Side-chain substitutions in a minibinder for a peptidoglycan binding-like protein

The starting design was a 67-residue minibinder with two helices, modelled against a peptidoglycan binding-like domain-containing protein from Streptomycetaceae. Both helices lay along the target's N-terminal helical stretch. The first also reached an acidic patch and the target's C-terminus, while the second crossed a surface of tyrosines, valines and small residues.

Target sequence: MKATGKRAVRNTAMLGAVVAAVAGLTATPAQAQYSYWQACMQEVGSYHYLGWDLPNVTLGKGSGGVCVKELQSDLVQLGLVPSQDVANFVDGDFGDKTYDAVVAYQRKYSDAGGVDGLVGRNTWHGLIARTEFE

Starting binder sequence: LLEEIAEVEAEIRALKAQARQIMRAARASGSPALEHEVLLEVAPIYKEIEELEEELEELEEELREQQ

A model of the two together, with the target as the first chain:
Amino acid sequence: MKATGKRAVRNTAMLGAVVAAVAGLTATPAQAQYSYWQACMQEVGSYHYLGWDLPNVTLGKGSGGVCVKELQSDLVQLGLVPSQDVANFVDGDFGDKTYDAVVAYQRKYSDAGGVDGLVGRNTWHGLIARTEFE
Amino acid sequence: LLEEIAEVEAEIRALKAQARQIMRAARASGSPALEHEVLLEVAPIYKEIEELEEELEELEEELREQQ
């Protein structure tokens, strides 16, 4: 009758540790306007599409920079990056692992003809909408 | 079996919400260094999610085999 506590204990420990970390982050003062998302839009500009401001760039394998870091952060948030890669995934270089994660996104949320590994308007829209509102 | 599936699904949702909250808080700070550092904190959360998703897949396959 005591196997029940295994899952509950693990869940409670994760919640406790994570909540404390989040509280520390939100209590940090001085907030600069240089998040990956904002830095990316400052570099490439933005445009309004389907209710969101989106980066004015198409990313693909070979792309680099802060817009790739924003893409990579969004892919982590959506659970599309193997956990062993998460700590090092946001490196600003659109390589094979980033390509695989983008394709995984496009297959999961497919649009007509949209599995091409390129982060254009529709892929950006889905990523931003899901990481800002869901 | 259905009860266990529901419990695993709820735990996955809770962990995903925690990881997202950590990532969103780092984004709101406006600090790229903090956005990078929280990856170390969320990596183990995603590992646990992966373990639970594997468990969920096994439970769902077991349910499907009961057809």
């Amino acid at each position: 009758m005591k196997a029940t506590g295994k899952r509950a204990v693990r869940n409670t420990a994760m919640l406790g540790a994570v909540v404390a970390a989040v509280a520390g982050l939100t209590a940090t003062p001085a907030q600069a306007q240089y998040s990956y998302w904002q830095a990316c839009m400052q570099e490439v500009g933005s445009y309004h599409y389907l209710g969101w401001d989106l980066p004015n760039v198409t990313l693909g394998k070979g792309s680099g920079g802060v817009c790739v870091k924003e893409l990579q952060s969004d892919l982590v948030q959506l659970g599309l990056v193997p956990s062993q890669d998460v700590a090092n995934f946001v490196d600003g270089d659109f390589g094979d692992k980033t390509y695989d994660a983008v394709v995984a996104y496009q297959r999961k949320y497919s649009d007509a003809g949209g599995v091409d590994g390129l982060v254009g308007r529709n892929t950006w829209h889905g990523l931003i909408a899901r990481t800002e509102f869901e | 079996l259905l009860e266990e599936i529901a419990e695993v699904e709820a735990e996955i949702r809770a962990l995903k919400a925690q990881a997202r909250q950590i990532m969103r808080a780092a984004r709101a700070s406006g600090s790229p260094a903090l956005e990078h550092e929280v990856l170390l904190e969320v990596a183990p959360i995603y590992k646990e999610i992966e373990e639970l998703e594997e468990e969920l897949e096994e439970l769902e396959e077991e349910l499907r085999e009961q057809q």

All structures and binding outcomes here were computed, and none was measured. Each variant was made from, and compared with, the best design up to that point, called the reference. Substitutions always refer to the binder.

The first variant was M23H+L39F+A43F. In helix 1, M23 had rested on target S73, V76 and Q77; in helix 2, L39 had touched target A87 and V90, and A43 target V86. The predictions suggested that these substitutions left the binder holding the target far less tightly. No reliable complex emerged. Three rings may have crowded the interface, though their effects could not be separated.

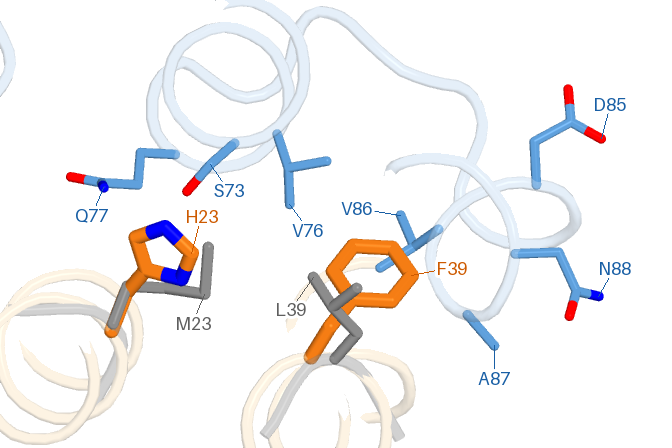
L39F and M23H overlaid on the reference pose near target V76, Q77 and A87, with old side chains gray, new ones orange and target residues blue. In every panel, a dashed line is a polar contact in that particular model; the discussion ignores those that don't recur across predictions.

E11S shortened a helix 1 glutamate that had grazed target R7 and R10. The predicted interaction with the target was essentially unaffected. The serine found no lasting partner, and binder E48 lost its salt bridge to target R10, suggesting that these contacts contributed little. The starting design remained the reference.

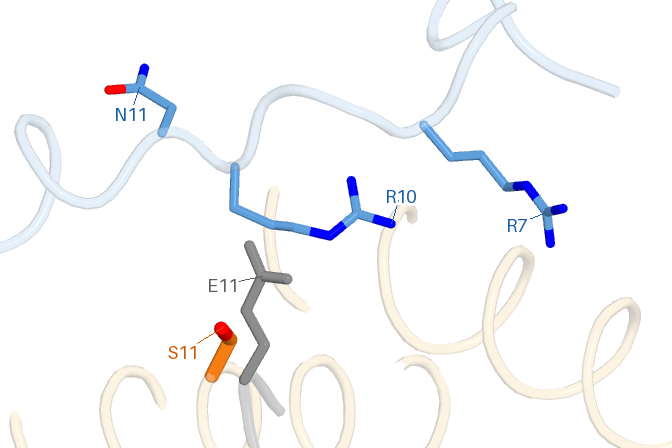
E11S beside target R7, R10 and N11.

Next came R20Q+R27L+A43G. Binder R20 had hydrogen-bonded to the backbone of target E134, R27 had formed salt bridges with target E70, D74 and E132, and A43 had touched target V86. Given these substitutions, the binder was expected to bind worse. It could not be placed with confidence. Removing positive charges from beside an acidic patch was a plausible cause, but glycine may also have loosened helix 2.

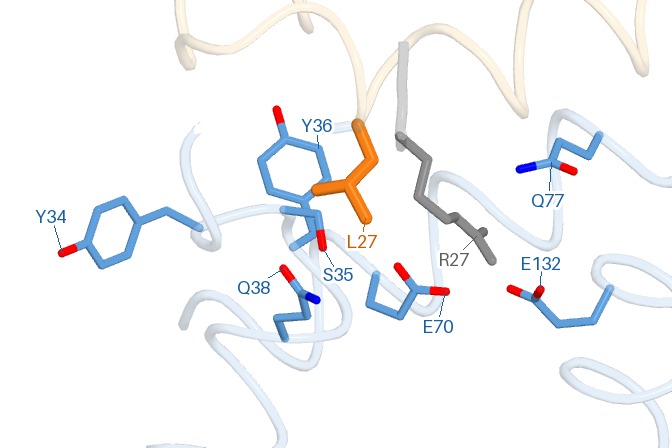
R27L overlaid on the reference pose near target E70, Q77 and E132.

A43I enlarged only the alanine lying against target V86. In predicted binding, it made the binder far inferior to the reference. The models gave no dependable arrangement, perhaps because the helix approached the target too closely here to admit a branched side chain.

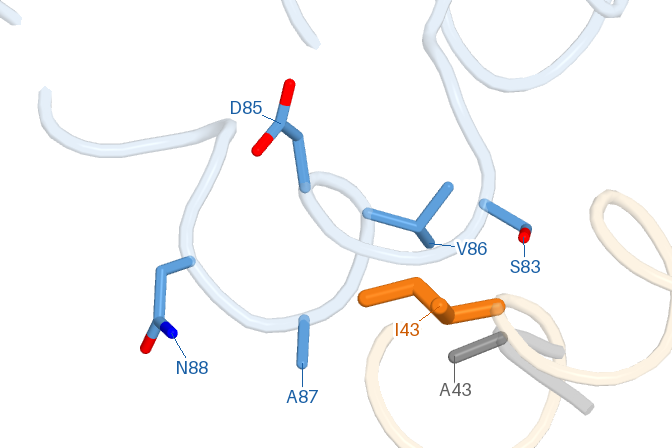
A43I overlaid on the reference pose near target S83, V86 and A87.

R24A+L39V replaced an arginine that had hydrogen-bonded to the backbone of target T131 and E134, and the leucine on target A87 and V90. The pair probably left the binder binding much less tightly, according to the calculations. Its placement was uncertain. Either shorter side chain might have failed to reach its partners.

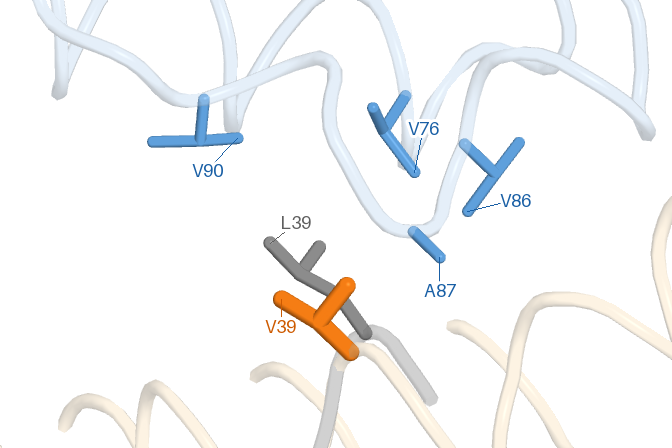
L39V overlaid on the reference pose near target V76, A87 and V90.

Q18E put a charge on a helix 1 residue that had leaned on target L15 and V18. The modelled interaction was about as strong as before, and the substitution was not kept. The glutamate only brushed target L15, while binder L52 gained contact with target R7. The glutamine's packing seemed dispensable.

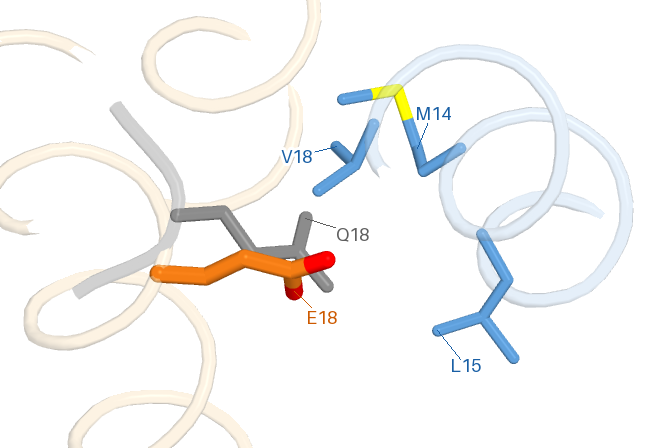
Q18E beside target M14, L15 and V18.

L15I+Q18R+R20L altered helix 1, where binder L15 had lacked a steady partner, Q18 had touched target L15 and V18, and R20 had held target E134. With this set, the binder was predicted to bind worse. I15 stayed unengaged, R18 skimmed target V19, and L20 skimmed target Q77. Binder P32 and E35 also lost hydrogen bonds to target Y36, so the cost may have been spread across the interface.

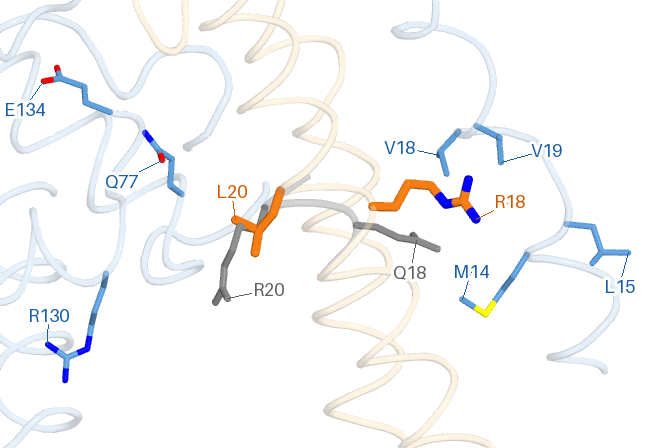
R20L and Q18R with target L15, V18, V19, Q77 and E134.

A25S added a hydroxyl to a helix 1 alanine in faint contact with target L25 and T26. Computed binding was on par with the reference, which stayed unchanged. The serine made no steady contact, and the binder shifted, losing L34's packing on target L25 and the salt bridges from E48 and E55 to target R10 and R7. That part of the interface appeared tolerant of movement.

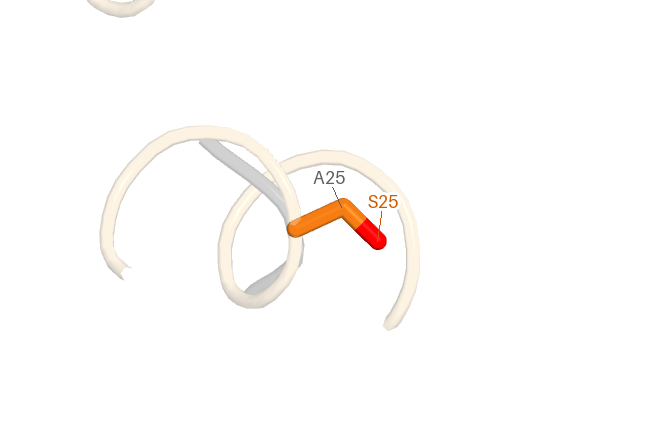
A25S, with the earlier binder overlaid on the new pose and no target residue near enough to draw.

E35Q changed a helix 2 glutamate that had lain against target S35 and Y36, bonded to the Y36 backbone and sat near target E70. The substitution was predicted to leave the binder binding more tightly. Glutamine kept the backbone bond and added a hydrogen bond to target E70, while binder R27 reached target T131 and binder H36 met target V90. A neutral amide of similar shape probably relieved repulsion between the two acids. This variant became the reference.

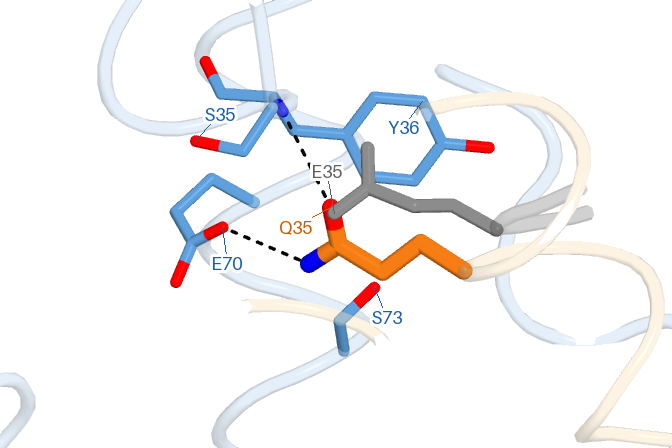
E35Q beside target S35, Y36 and E70.

L15H+R27Y+L39W changed the unengaged binder L15, the arginine bonded to target E70, D74, T131 and E132, and the leucine now on target V76 and V90. The predicted interaction suffered greatly, and no convincing complex formed. Tyrosine could not supply arginine's charge, and tryptophan may have been too large, but neither was tested alone.

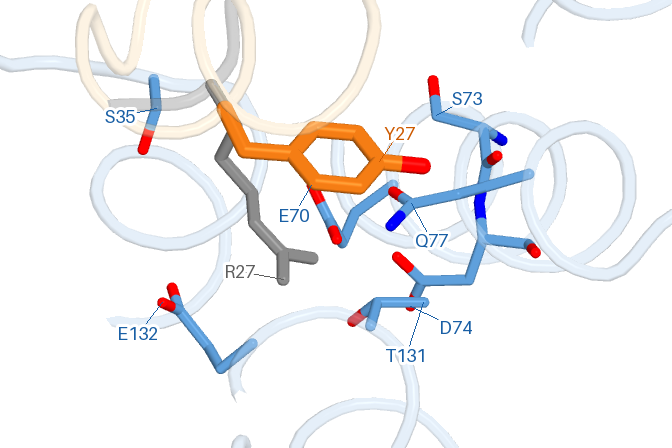
R27Y overlaid on the reference pose near target E70, D74 and E132.

A33Q lengthened a residue near the start of helix 2 that had no stable target contact. Given A33Q, the binder was expected to bind better, and the substitution was carried forward. The glutamine also lacked a partner, although distant binder E55 gained a salt bridge to target R10. The local contacts did not explain the gain.

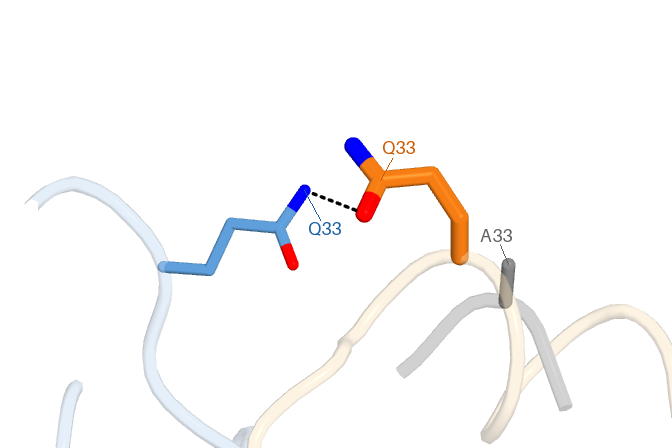
Binder substitution A33Q near target Q33.

M23R replaced the methionine nestled against target S73, V76 and Q77. In modelled binding, the variant was far inferior to the reference. It had no trustworthy pose; presumably a long, charged side chain fitted poorly where nonpolar methionine had packed.

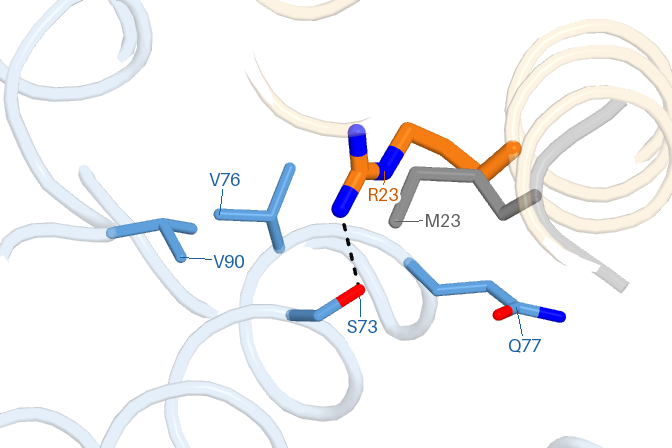
M23R beside target S73, V76 and Q77.

Q35E restored glutamate where glutamine had hydrogen-bonded to target E70 and the backbone of target Y36. By the calculations, this left the binder binding far less tightly. Glutamate kept the backbone bond but not the one to E70, and binder R27 lost its bond to target T131. New bonds from binder R20 to the target backbone evidently did not compensate. The reversal supported the idea that negative charge was unwelcome at position 35, and Q35 stayed.

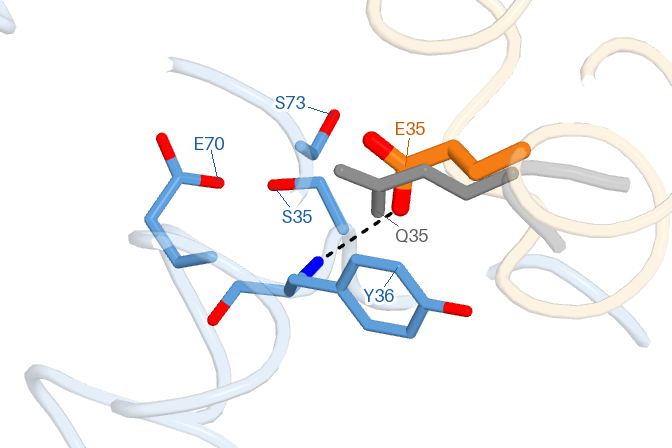
Q35E beside target S35, Y36 and E70.

P32Q+E50D changed two helix 2 sites. P32 had touched target Y34 and Y36, and E50 had bonded to both the backbone and side chain of target S83. The predicted interaction benefited, and both substitutions entered the reference. Q32 kept its backbone bond to target Y36, packed against target S35 and Y36, and bonded to the backbone of target Y34, while D50 retained only the side-chain bond. Glutamine's ability to donate a hydrogen bond may have helped, though it was not isolated. Binder Q35 lost its bond to target E70, hinting that neutrality mattered more there than that bond.

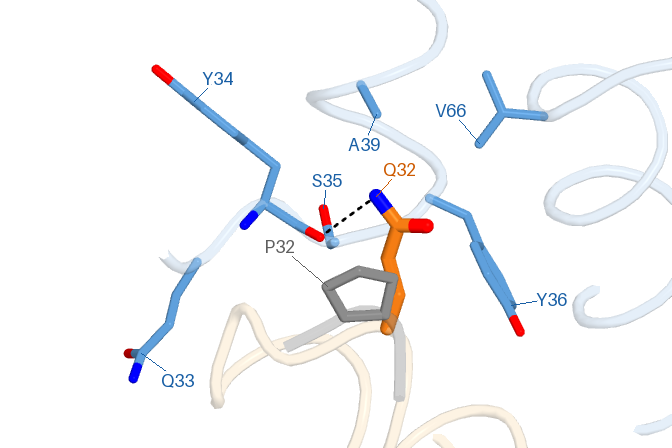
P32Q beside target Y34, S35 and Y36.

In M23H+E41V+E65L, the methionine had rested on target S73, V76 and Q77, while in helix 2 E41 had grazed target V19 and E65 had no steady partner. So altered, the binder was predicted to bind far worse. H23 touched only target Q77, V41 met target V18, and L65 stayed free. Binder R20 and R24 also lost bonds to the target backbone. Poorer packing at position 23 was a likely contributor, consistent with the earlier replacements there.

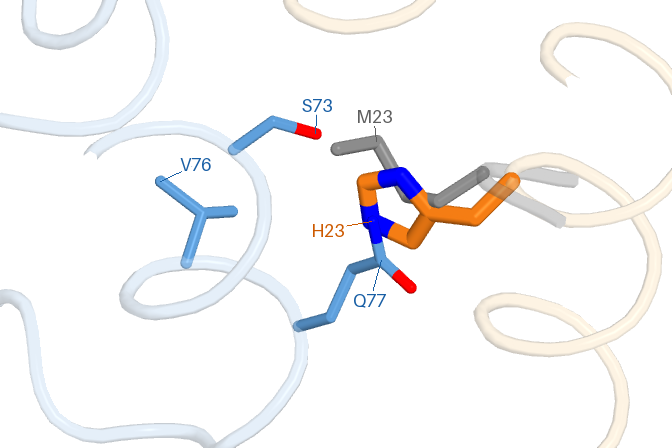
M23H beside target S73, V76 and Q77.

E41V alone then replaced the glutamate bordering target V19. In expected binding it was on par with the reference, and it was not adopted. Valine made no lasting contact, suggesting that the previous loss came mainly from one or both of its companions.

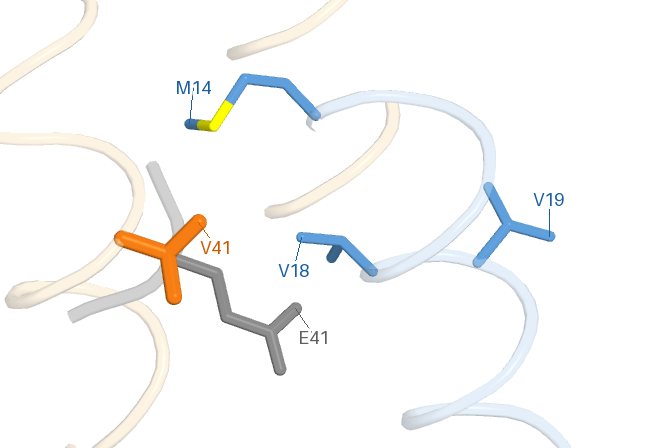
E41V near target M14, V18 and V19.

H36Q+E41V+E48H changed three helix 2 residues with only glancing contacts: H36 with target Y36 and V90, E41 with target V19, and E48 with target R10. Together they were predicted to leave the binder binding more tightly, and all were kept. Q36 hydrogen-bonded to target Y36 and the backbone of target V90, H48 settled on target M14, and V41 brushed target V18. Since E41V alone had made little difference, the new contacts of Q36 and H48 were the likelier explanation.

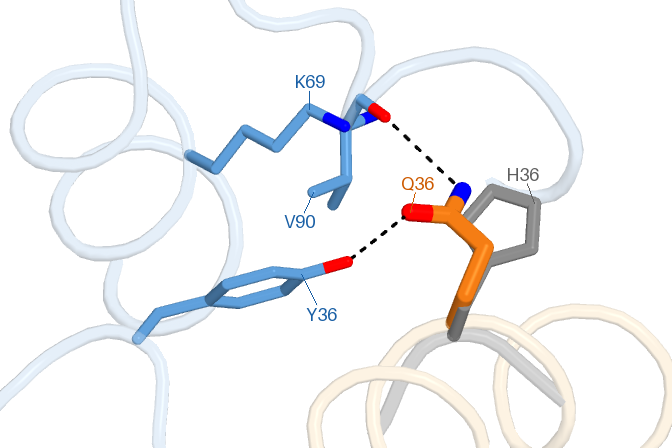
H36Q beside target Y36, K69 and V90.

R24N+G30F+E55Y spanned both helices and their connecting loop. R24 had bonded to the backbone of target T131, E132 and E134, G30 had shared a backbone bond with target Y34, and E55 had skimmed target R7, A8 and R10. The computed interaction suffered. N24 bonded to target Q77 instead, F30 added contact with target Q38, and Y55 lay on target K6. Binder R20 lost target E134, and R27 its salt bridge to target E70. The lost arginine contacts probably outweighed the new packing.

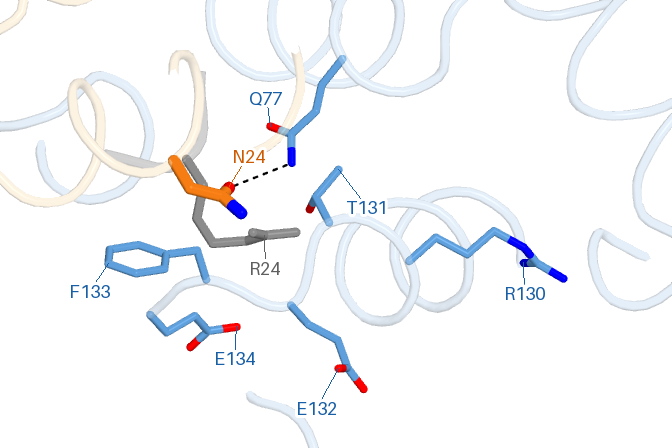
R24N beside target Q77, T131, E132 and E134.

The best design overall carried P32Q+A33Q+E35Q+H36Q+E41V+E48H+E50D. Its interface was modelled with confidence, and it was predicted to bind far better than the starting design.

Final binder sequence: LLEEIAEVEAEIRALKAQARQIMRAARASGSQQLQQEVLLVVAPIYKHIDELEEELEELEEELREQQ

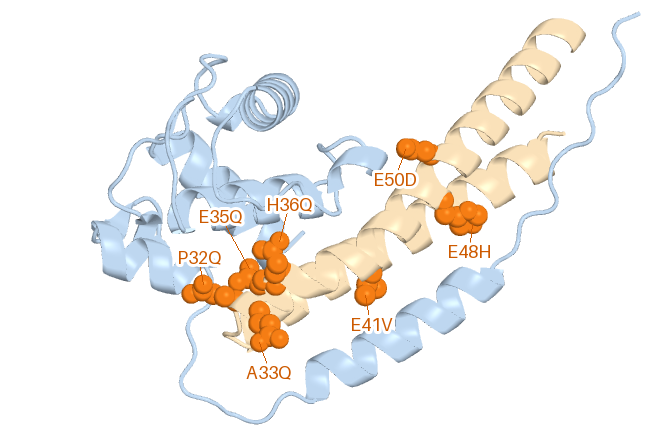
The final complex, with the target pale blue, the binder pale orange and side chains that differ from the start as orange spheres.

The predictions favored a binder that kept methionine at 23 against target S73, V76 and Q77, small alanine at 43 against target V86, and leucine at 39 near target V90. They also favored arginines at 20, 24 and 27, facing the target's acidic patch and C-terminal backbone, although these and L39 were only changed in combinations. Binder Y46 bonded to the backbone of target V76 and Q77 but was never varied.

Near target Y34 and Y36, the models preferred glutamines at binder positions 32, 35 and 36, uncharged and able to hydrogen-bond to the target backbone, with the clearest evidence at 35. Positions 11, 18, 25 and 41 tolerated the single substitutions tried. The changes to avoid, by these predictions, were an acid beside target E70, arginine or histidine at 23, added bulk at 43, and loss of the arginines facing the target's C-terminus.